A tryptophan on a short helix marks this site on the target, a DUF3820 family protein from Flavobacteriaceae. Other aromatic residues lie nearby, along with several lysines and two loops rich in glycine and proline.

Target sequence: MYNQHHKGKLLELAHYKMPFGKYKGRYLVDLPIAYLVWFRQKGYPPGKLGEHMQTMLDVKSDGLEPLIRKLQKEFPL

The binder is a 123-residue nanobody with this starting sequence: QVQLQESGGGLVQAGGSLRVSCAASGRTISTYLVAWFRQAPGKEREFLAAMDDDGDTEYGDSVRGRFTISRDYAKNSVDLQLDGLRPEDTAVYYCAADRDQYAGPYPRGYDYWGQGTQVTVSS

Structure prediction before any mutation:
Amino acid sequence: MYNQHHKGKLLELAHYKMPFGKYKGRYLVDLPIAYLVWFRQKGYPPGKLGEHMQTMLDVKSDGLEPLIRKLQKEFPL
Amino acid sequence: QVQLQESGGGLVQAGGSLRVSCAASGRTISTYLVAWFRQAPGKEREFLAAMDDDGDTEYGDSVRGRFTISRDYAKNSVDLQLDGLRPEDTAVYYCAADRDQYAGPYPRGYDYWGQGTQVTVSS
């Protein structure tokens, strides 16, 4: 049984765009891993952005990017 | 190692203009992301503007349209033109540099900081 809270968070993550910097406007799933690791080393931004970057690094590290891209396709904005 | 020194601060009346400069020594900063921040007493450090090595710029919402960041390659400096100044712009203005280009508006990402220059805007 899938968890409704996890689905809601993953769906929010799937549509979240980088709000500043070199990759402004990109979906977080499209950020390079090295960029996410850089923020892990420096400290993630506060708030939702930092939470989503941390989750996205976990997603990429676990090979789960296809799940995020499937959510984008199934639930387009 | 790059060393940064801000200059150009001072007292100015509301509606006035001022130019602050971030001069670098030790290394050229043409390949660094350079940013300006400010901090008023009792407030958190606020992002103002950044320019990357390609000349792309980013501005904080409170200053977009009033402040302009630019590079002077001959002087190895990054300047911030402050126009339409208001009393709430009163703060210490800091420049910072990030060799990796990733920090954006996030102060923790900057390894190199100047000592700051005071800007005071009177009514």

All structures and outcomes here are computed predictions that no measurement has verified. Residues are numbered sequentially along each chain, rather than by an antibody scheme.

The nanobody meets the target mostly through its CDR3 loop, with a contribution from CDR2. Each mutant is built from, and compared with, the baseline, meaning the best design so far. All replacements are in the binder.

## Mutant 1: Ala103→Phe

Introducing Ala103→Phe into CDR3 sharply lowers the predicted affinity. The alanine only grazes target Phe20 and Trp38, and with phenylalanine the binder cannot be placed reliably. An extra ring might seem to suit such aromatic neighbours, but there is probably too little room for it.

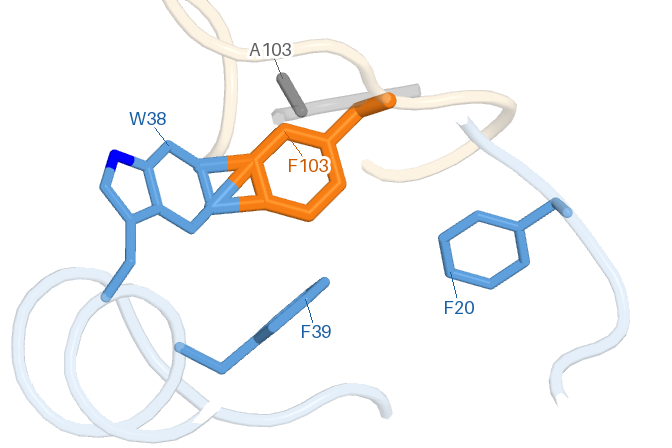
Ala103→Phe, with the old side chain in gray, the new one in orange, and target Phe20, Trp38 and Phe39 in blue. These views use one predicted model apiece and draw its polar contacts as dashes; only those that persist from model to model count as bonds in the text.

## Mutant 2: Gln101→Asn

Predicted binding by the Gln101→Asn mutant surpasses that of the baseline. This CDR3 side chain keeps its amide, loses a methylene and still only brushes target Lys22. Elsewhere, binder Tyr106 gives up its packing against target Gly43 and its hydrogen bonds to the backbone of Gly43 and Tyr44. These contacts do not explain the gain. Asn101 is carried forward in the new baseline.

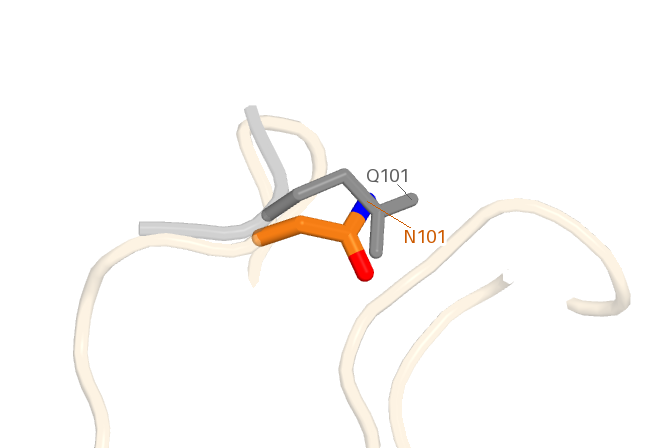
Gln101→Asn, with no target residue near enough to be drawn.

## Mutant 3: Asp111→Phe

Once Asp111→Phe is introduced, the modelled interaction weakens greatly. The aspartate, late in CDR3, forms a salt bridge with target Lys42, whereas phenylalanine finds no lasting partner. Losing the charge pair is the likely cost, since the ring supplies no packing in return.

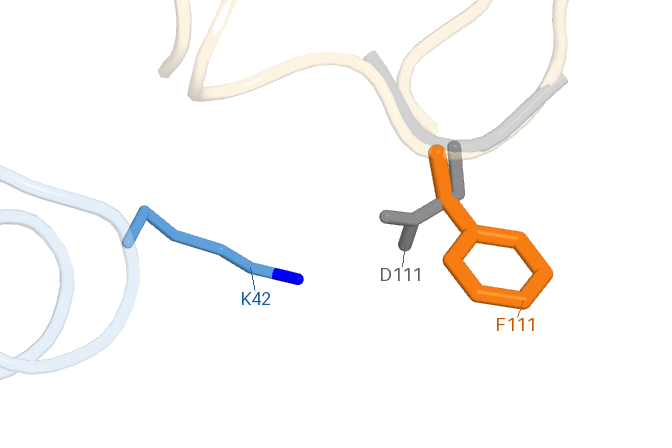
Asp111→Phe beside target Lys42.

## Mutant 4: Tyr102→Leu

Following Tyr102→Leu, the nanobody is expected to bind more weakly. This CDR3 tyrosine lies against target Lys22, Tyr35 and Trp38. Leucine keeps the aromatic partners but loses Lys22, which suggests that hydrophobicity is not enough without the reach of tyrosine.

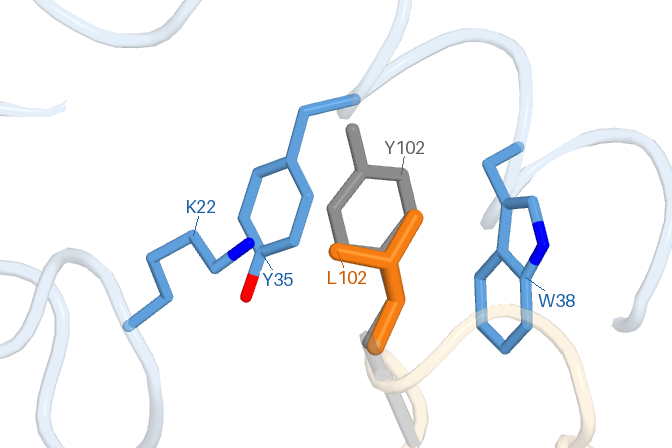
Tyr102→Leu among target Lys22, Tyr35 and Trp38.

## Mutant 5: Tyr102→Glu + Tyr106→Phe

Introducing Tyr102→Glu + Tyr106→Phe greatly reduces the computed affinity. In the baseline, binder Tyr102 meets target Lys22, Tyr35 and Trp38, while Tyr106, also in CDR3, rests on target Pro45 and Pro46. The mutant has no dependable bound arrangement. Putting a carboxylate among aromatic rings is chemically more drastic than removing a hydroxyl, but the two effects cannot be separated here.

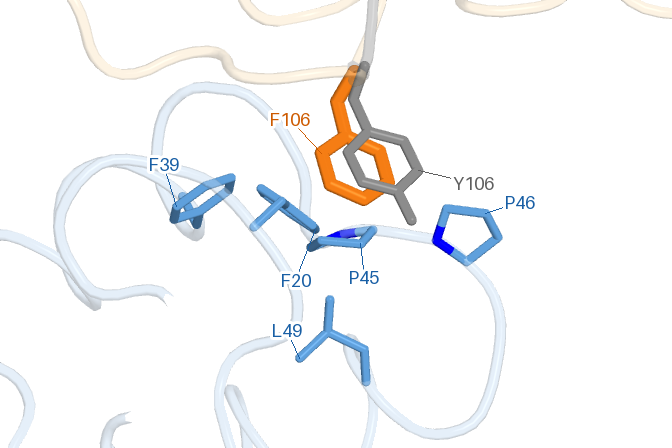
Tyr106→Phe with target Phe20, Phe39, Pro45 and Pro46.

## Mutant 6: Asp100→Asn + Pro105→Arg

Binding by the Asp100→Asn + Pro105→Arg mutant is predicted to trail that of the baseline. In CDR3, Asn100 still lies against target Trp38 but lacks the aspartate's hydrogen bond to it, and Arg105 contacts target Phe20 as the proline does. Binder Tyr106 trades target Pro46 for Phe39 and regains its hydrogen bonds to the Gly43 and Tyr44 backbone. An amide generally accepts an indole NH less strongly than a carboxylate does, which may explain the decline, although the arginine could also contribute.

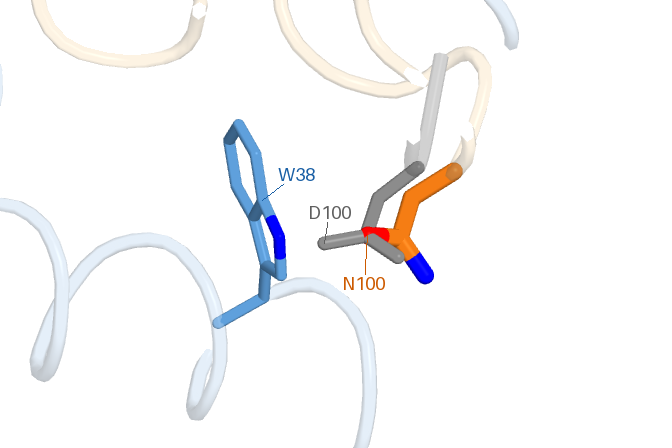
Asp100→Asn beside target Trp38.

## Mutant 7: Glu58→Asp + Arg108→Gln

Once Glu58→Asp + Arg108→Gln is introduced, the predicted interaction stays about as strong as before. Glu58, in CDR2, lies against target Phe20 and hydrogen-bonds to the backbone of Gly21, whereas the shorter aspartate hardly reaches Phe20. In CDR3, Arg108 only skims target Lys42, Gly43 and Tyr44, while glutamine settles against Gly43 and hydrogen-bonds to its backbone. A gain in one loop may offset a loss in the other. Neither replacement is kept.

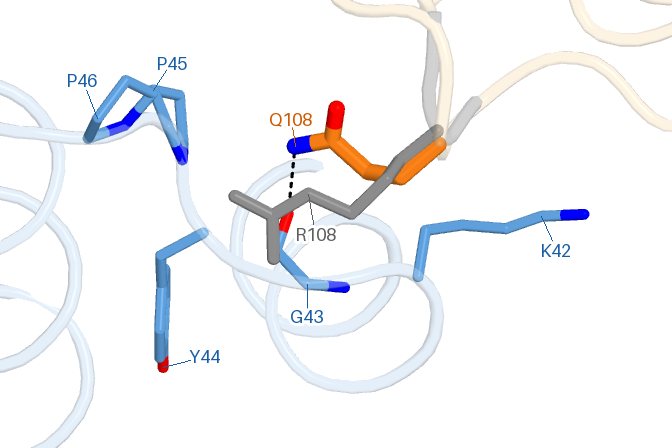
Arg108→Gln alongside the target stretch from Lys42 to Pro46.

## Mutant 8: Ala103→Val + Gly104→Asn

Following Ala103→Val + Gly104→Asn, the nanobody binds more weakly in the model. At baseline, Ala103 grazes target Trp38 and its CDR3 neighbour Gly104 has no stable contact. Valine lightly touches target Phe20, Gly21 and Tyr35, and asparagine brushes Phe20, Trp38 and Phe39. Binder Asp98 also gains a salt bridge to target Lys42, and binder Arg108 packs against target Gly43. The added contacts do not account for the decline, which may instead reflect strain in the loop.

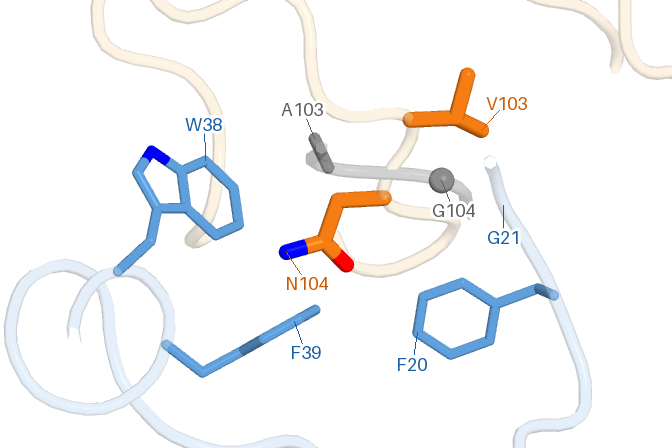
Ala103→Val + Gly104→Asn with target Phe20, Gly21, Trp38 and Phe39.

## Mutant 9: Ala103→Val + Asp111→Val

Introducing Ala103→Val + Asp111→Val causes a large drop in predicted affinity. No convincing complex emerges, so the new contacts are unknown. One valine adds bulk where alanine just reaches target Trp38, and the other removes the charge that pairs with target Lys42. The result for Asp111→Phe makes the lost salt bridge a plausible cause, though both valines may matter.

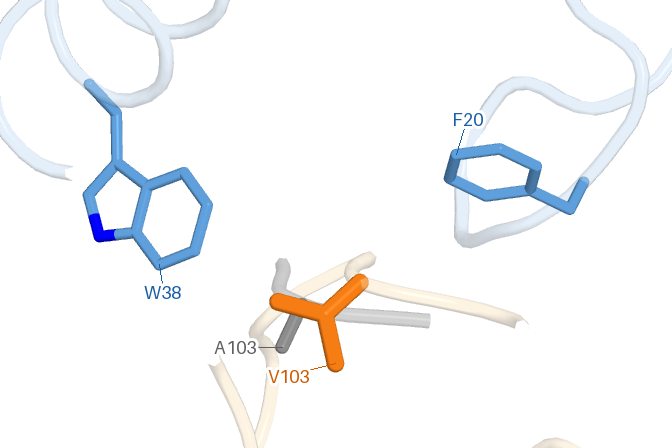
Ala103→Val near target Phe20 and Trp38.

## Mutant 10: Tyr106→Arg

Computed binding by the Tyr106→Arg mutant falls short of the baseline. Tyrosine rests on target Pro45 and Pro46. Arginine keeps Pro45, adds Phe20 and hydrogen-bonds to the Gly43 backbone, but loses Pro46. Aromatic faces stack well on proline rings, and a flexible, charged chain is probably a poorer match despite its hydrogen bond.

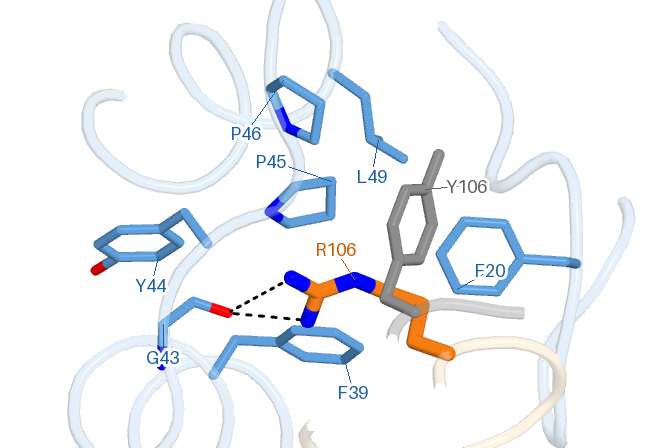
Tyr106→Arg with target Phe20, Gly43, Pro45, Pro46 and their neighbours.

## Mutant 11: Asp98→Tyr

Once Asp98→Tyr is introduced into CDR3, the interaction is predicted to weaken severely. The aspartate scarcely meets target Trp38, while tyrosine both packs against it and hydrogen-bonds to it. Binder Asn101 also gains packing with target Gly21 and a backbone-to-backbone hydrogen bond with Lys22. However, binder Asp100 loses its hydrogen bond to Trp38, and binder Glu58 loses its hold on target Phe20 and Gly21. The new contacts appear to displace more valuable ones.

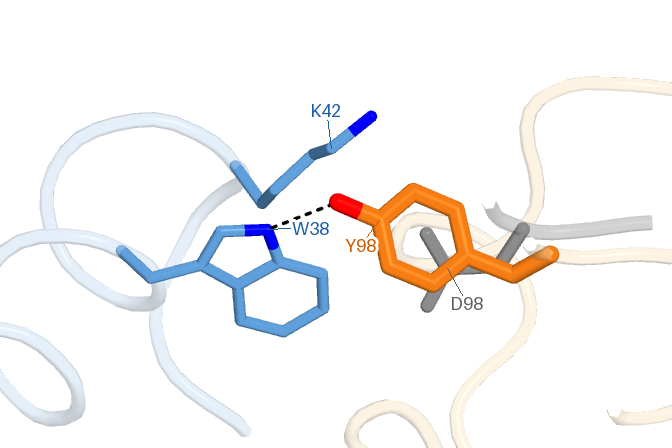
Asp98→Tyr beside target Trp38 and Lys42.

## Mutant 12: Glu58→Thr

Following Glu58→Thr, the nanobody is expected to hold the target less tightly. The glutamate's packing against target Phe20 and its hydrogen bond to the Gly21 backbone both disappear, and threonine makes no lasting contact. Like aspartate, it seems too short to span the gap from CDR2.

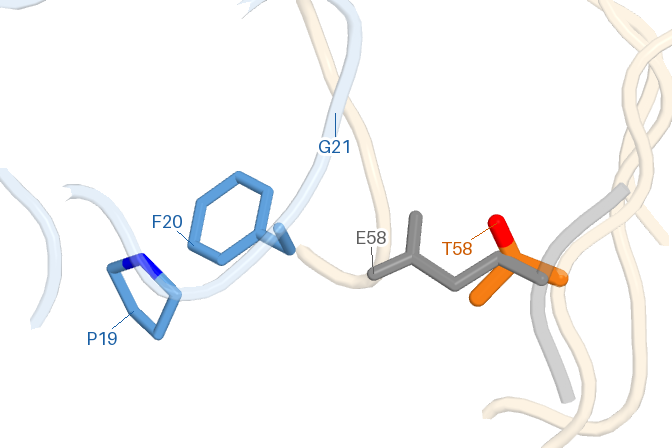
Glu58→Thr near target Pro19, Phe20 and Gly21.

## Mutant 13: Gly104→Arg

Introducing Gly104→Arg lowers the modelled affinity. Glycine has no regular partner here, whereas arginine lies against target Gly21. Meanwhile, binder Tyr106 leaves target Pro46 for Phe39 and Gly43, hydrogen-bonding to the latter's backbone. Glycine allows backbone angles that other residues resist, so it may serve the interface by shaping the loop.

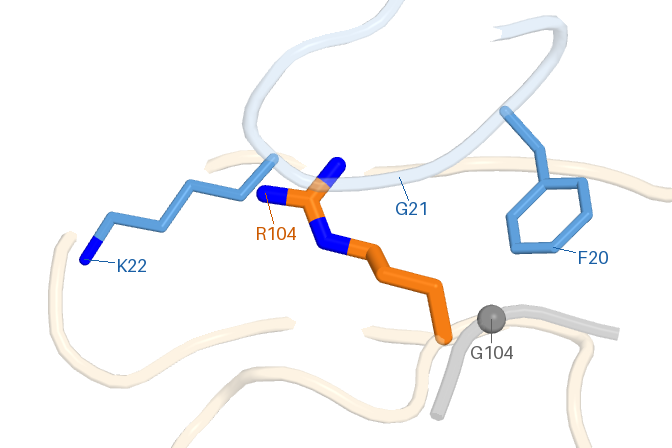
Gly104→Arg with target Phe20, Gly21 and Lys22.

## Mutant 14: Glu58→Lys

Predicted binding by the Glu58→Lys mutant lags far behind the baseline. With no trustworthy bound structure, the reason must be inferred from the glutamate's contacts at target Phe20 and Gly21. Lysine has the length, but its ammonium group cannot accept a backbone hydrogen bond, and it may be repelled by a target loop that carries Lys22 and Lys24.

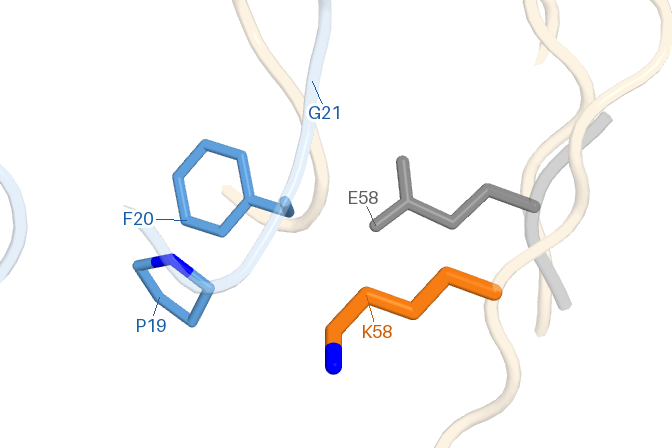
Glu58→Lys near target Pro19, Phe20 and Gly21.

## Mutant 15: Asp100→Asn + Tyr102→Phe

Once Asp100→Asn + Tyr102→Phe is introduced, the computed interaction weakens. Asn100 again keeps the packing against target Trp38 but not the hydrogen bond. Phe102, like leucine, retains target Tyr35 and Trp38 while losing Lys22. Each replacement looks conservative, yet each removes a contact, and either or both could be responsible.

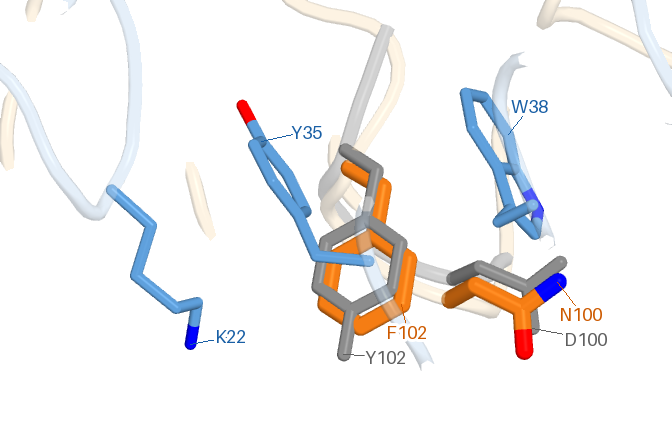
Asp100→Asn + Tyr102→Phe with target Lys22, Tyr35 and Trp38.

## Mutant 16: Asp100→Gly + Asn101→Arg

Following Asp100→Gly + Asn101→Arg, the nanobody is predicted to bind far more weakly, and its position on the target becomes uncertain. Glycine removes the side chain that packs against and hydrogen-bonds to target Trp38. Arginine puts a positive charge where asparagine brushes target Lys22. Both are plausible penalties, and this mutant cannot distinguish them.

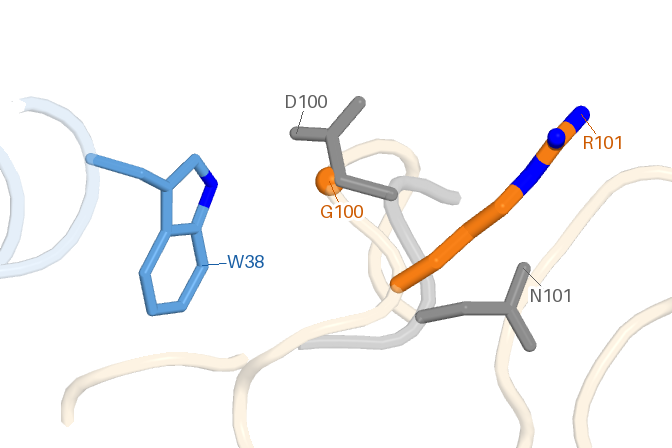
Asp100→Gly + Asn101→Arg beside target Trp38.

## Mutant 17: Gly104→Lys

Introducing Gly104→Lys steeply lowers the expected affinity. Glycine has no persistent target contact to lose, yet lysine leaves the complex poorly defined. Together with the asparagine and arginine mutants, this suggests that the loop needs glycine's small size or flexibility. The contacts do not show why lysine fares worse than arginine.

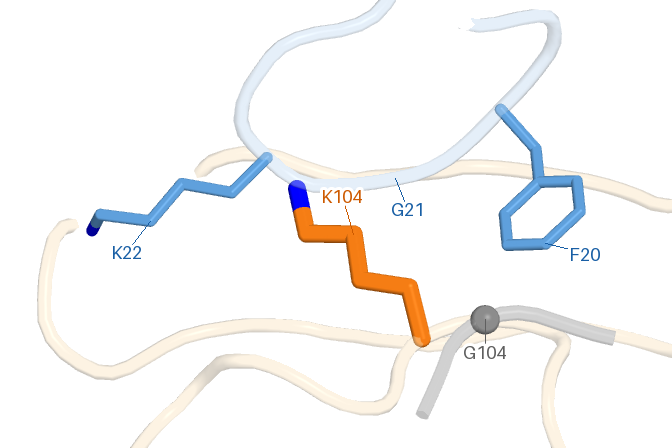
Gly104→Lys with target Phe20, Gly21 and Lys22.

## Mutant 18: Pro105→Ile + Gly109→Ser

Modelled binding by the Pro105→Ile + Gly109→Ser mutant exceeds that of the baseline. Isoleucine preserves the proline's packing against target Phe20, offering the ring a branched hydrophobic surface. Further along CDR3, Gly109 only skims target Trp38 and Lys42, whereas serine sits against Trp38. Closer packing around these aromatic residues may explain the gain, though neither replacement is tested alone. Both enter the new baseline.

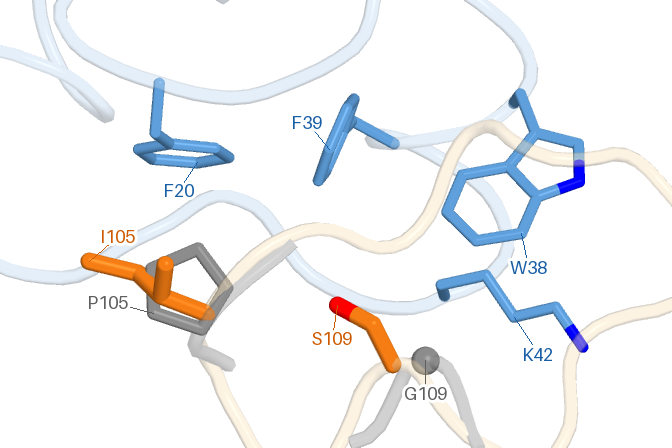
Pro105→Ile + Gly109→Ser with target Phe20, Trp38, Phe39 and Lys42.

## Mutant 19: Tyr106→Ala

Once Tyr106→Ala is introduced, the predicted interaction weakens drastically. In the current baseline, the tyrosine spans target Phe20, Pro45 and Pro46, and without it no reliable binding mode is found. A methyl group presumably cannot cover a hydrophobic patch formed by two separate target loops.

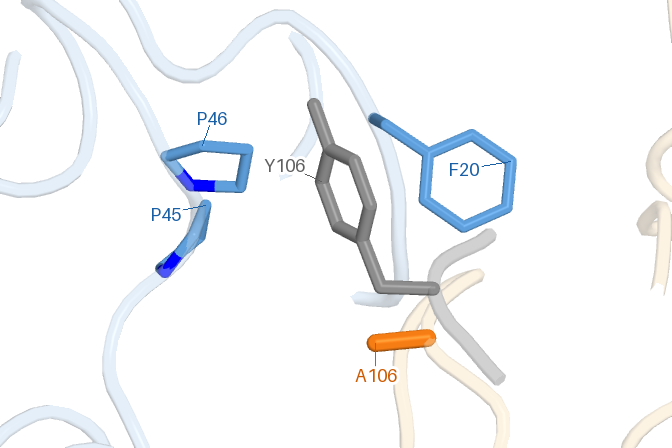
Tyr106→Ala with target Phe20, Pro45 and Pro46.

## The resulting design

The best design carries Gln101→Asn + Pro105→Ile + Gly109→Ser. It is predicted to bind far better than the starting nanobody, although its interface is modelled with only moderate confidence.

Final sequence: QVQLQESGGGLVQAGGSLRVSCAASGRTISTYLVAWFRQAPGKEREFLAAMDDDGDTEYGDSVRGRFTISRDYAKNSVDLQLDGLRPEDTAVYYCAADRDNYAGIYPRSYDYWGQGTQVTVSS

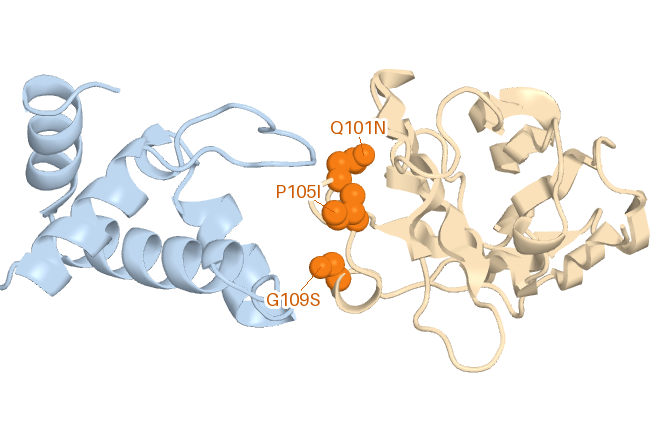
The whole final complex, with the target in pale blue, the binder in pale orange and the side chains that differ from the start as orange spheres.

The predictions favor a binder that covers the target's aromatic and proline rings. Binder Tyr102 spans target Lys22, Tyr35 and Trp38, while binder Tyr106 covers target Phe20, Pro45 and Pro46. Hydrophobic Ile105 against target Phe20 and small Ser109 against target Trp38 are favored as a pair. Asparagine is preferred to glutamine at binder position 101, for reasons the contacts leave open.

Around this packing, the predictions favor acidic binder side chains: Glu58 to reach the target's Gly21 backbone, Asp111 to pair with Lys42, and probably Asp100, only ever replaced in combination, to hydrogen-bond with Trp38. They argue against bulk at binder positions 98 and 103, replacing Gly104, shrinking either tyrosine, and positive charge at 58 or 106. On this target, a new contact is of little predicted value if it disturbs those already in place.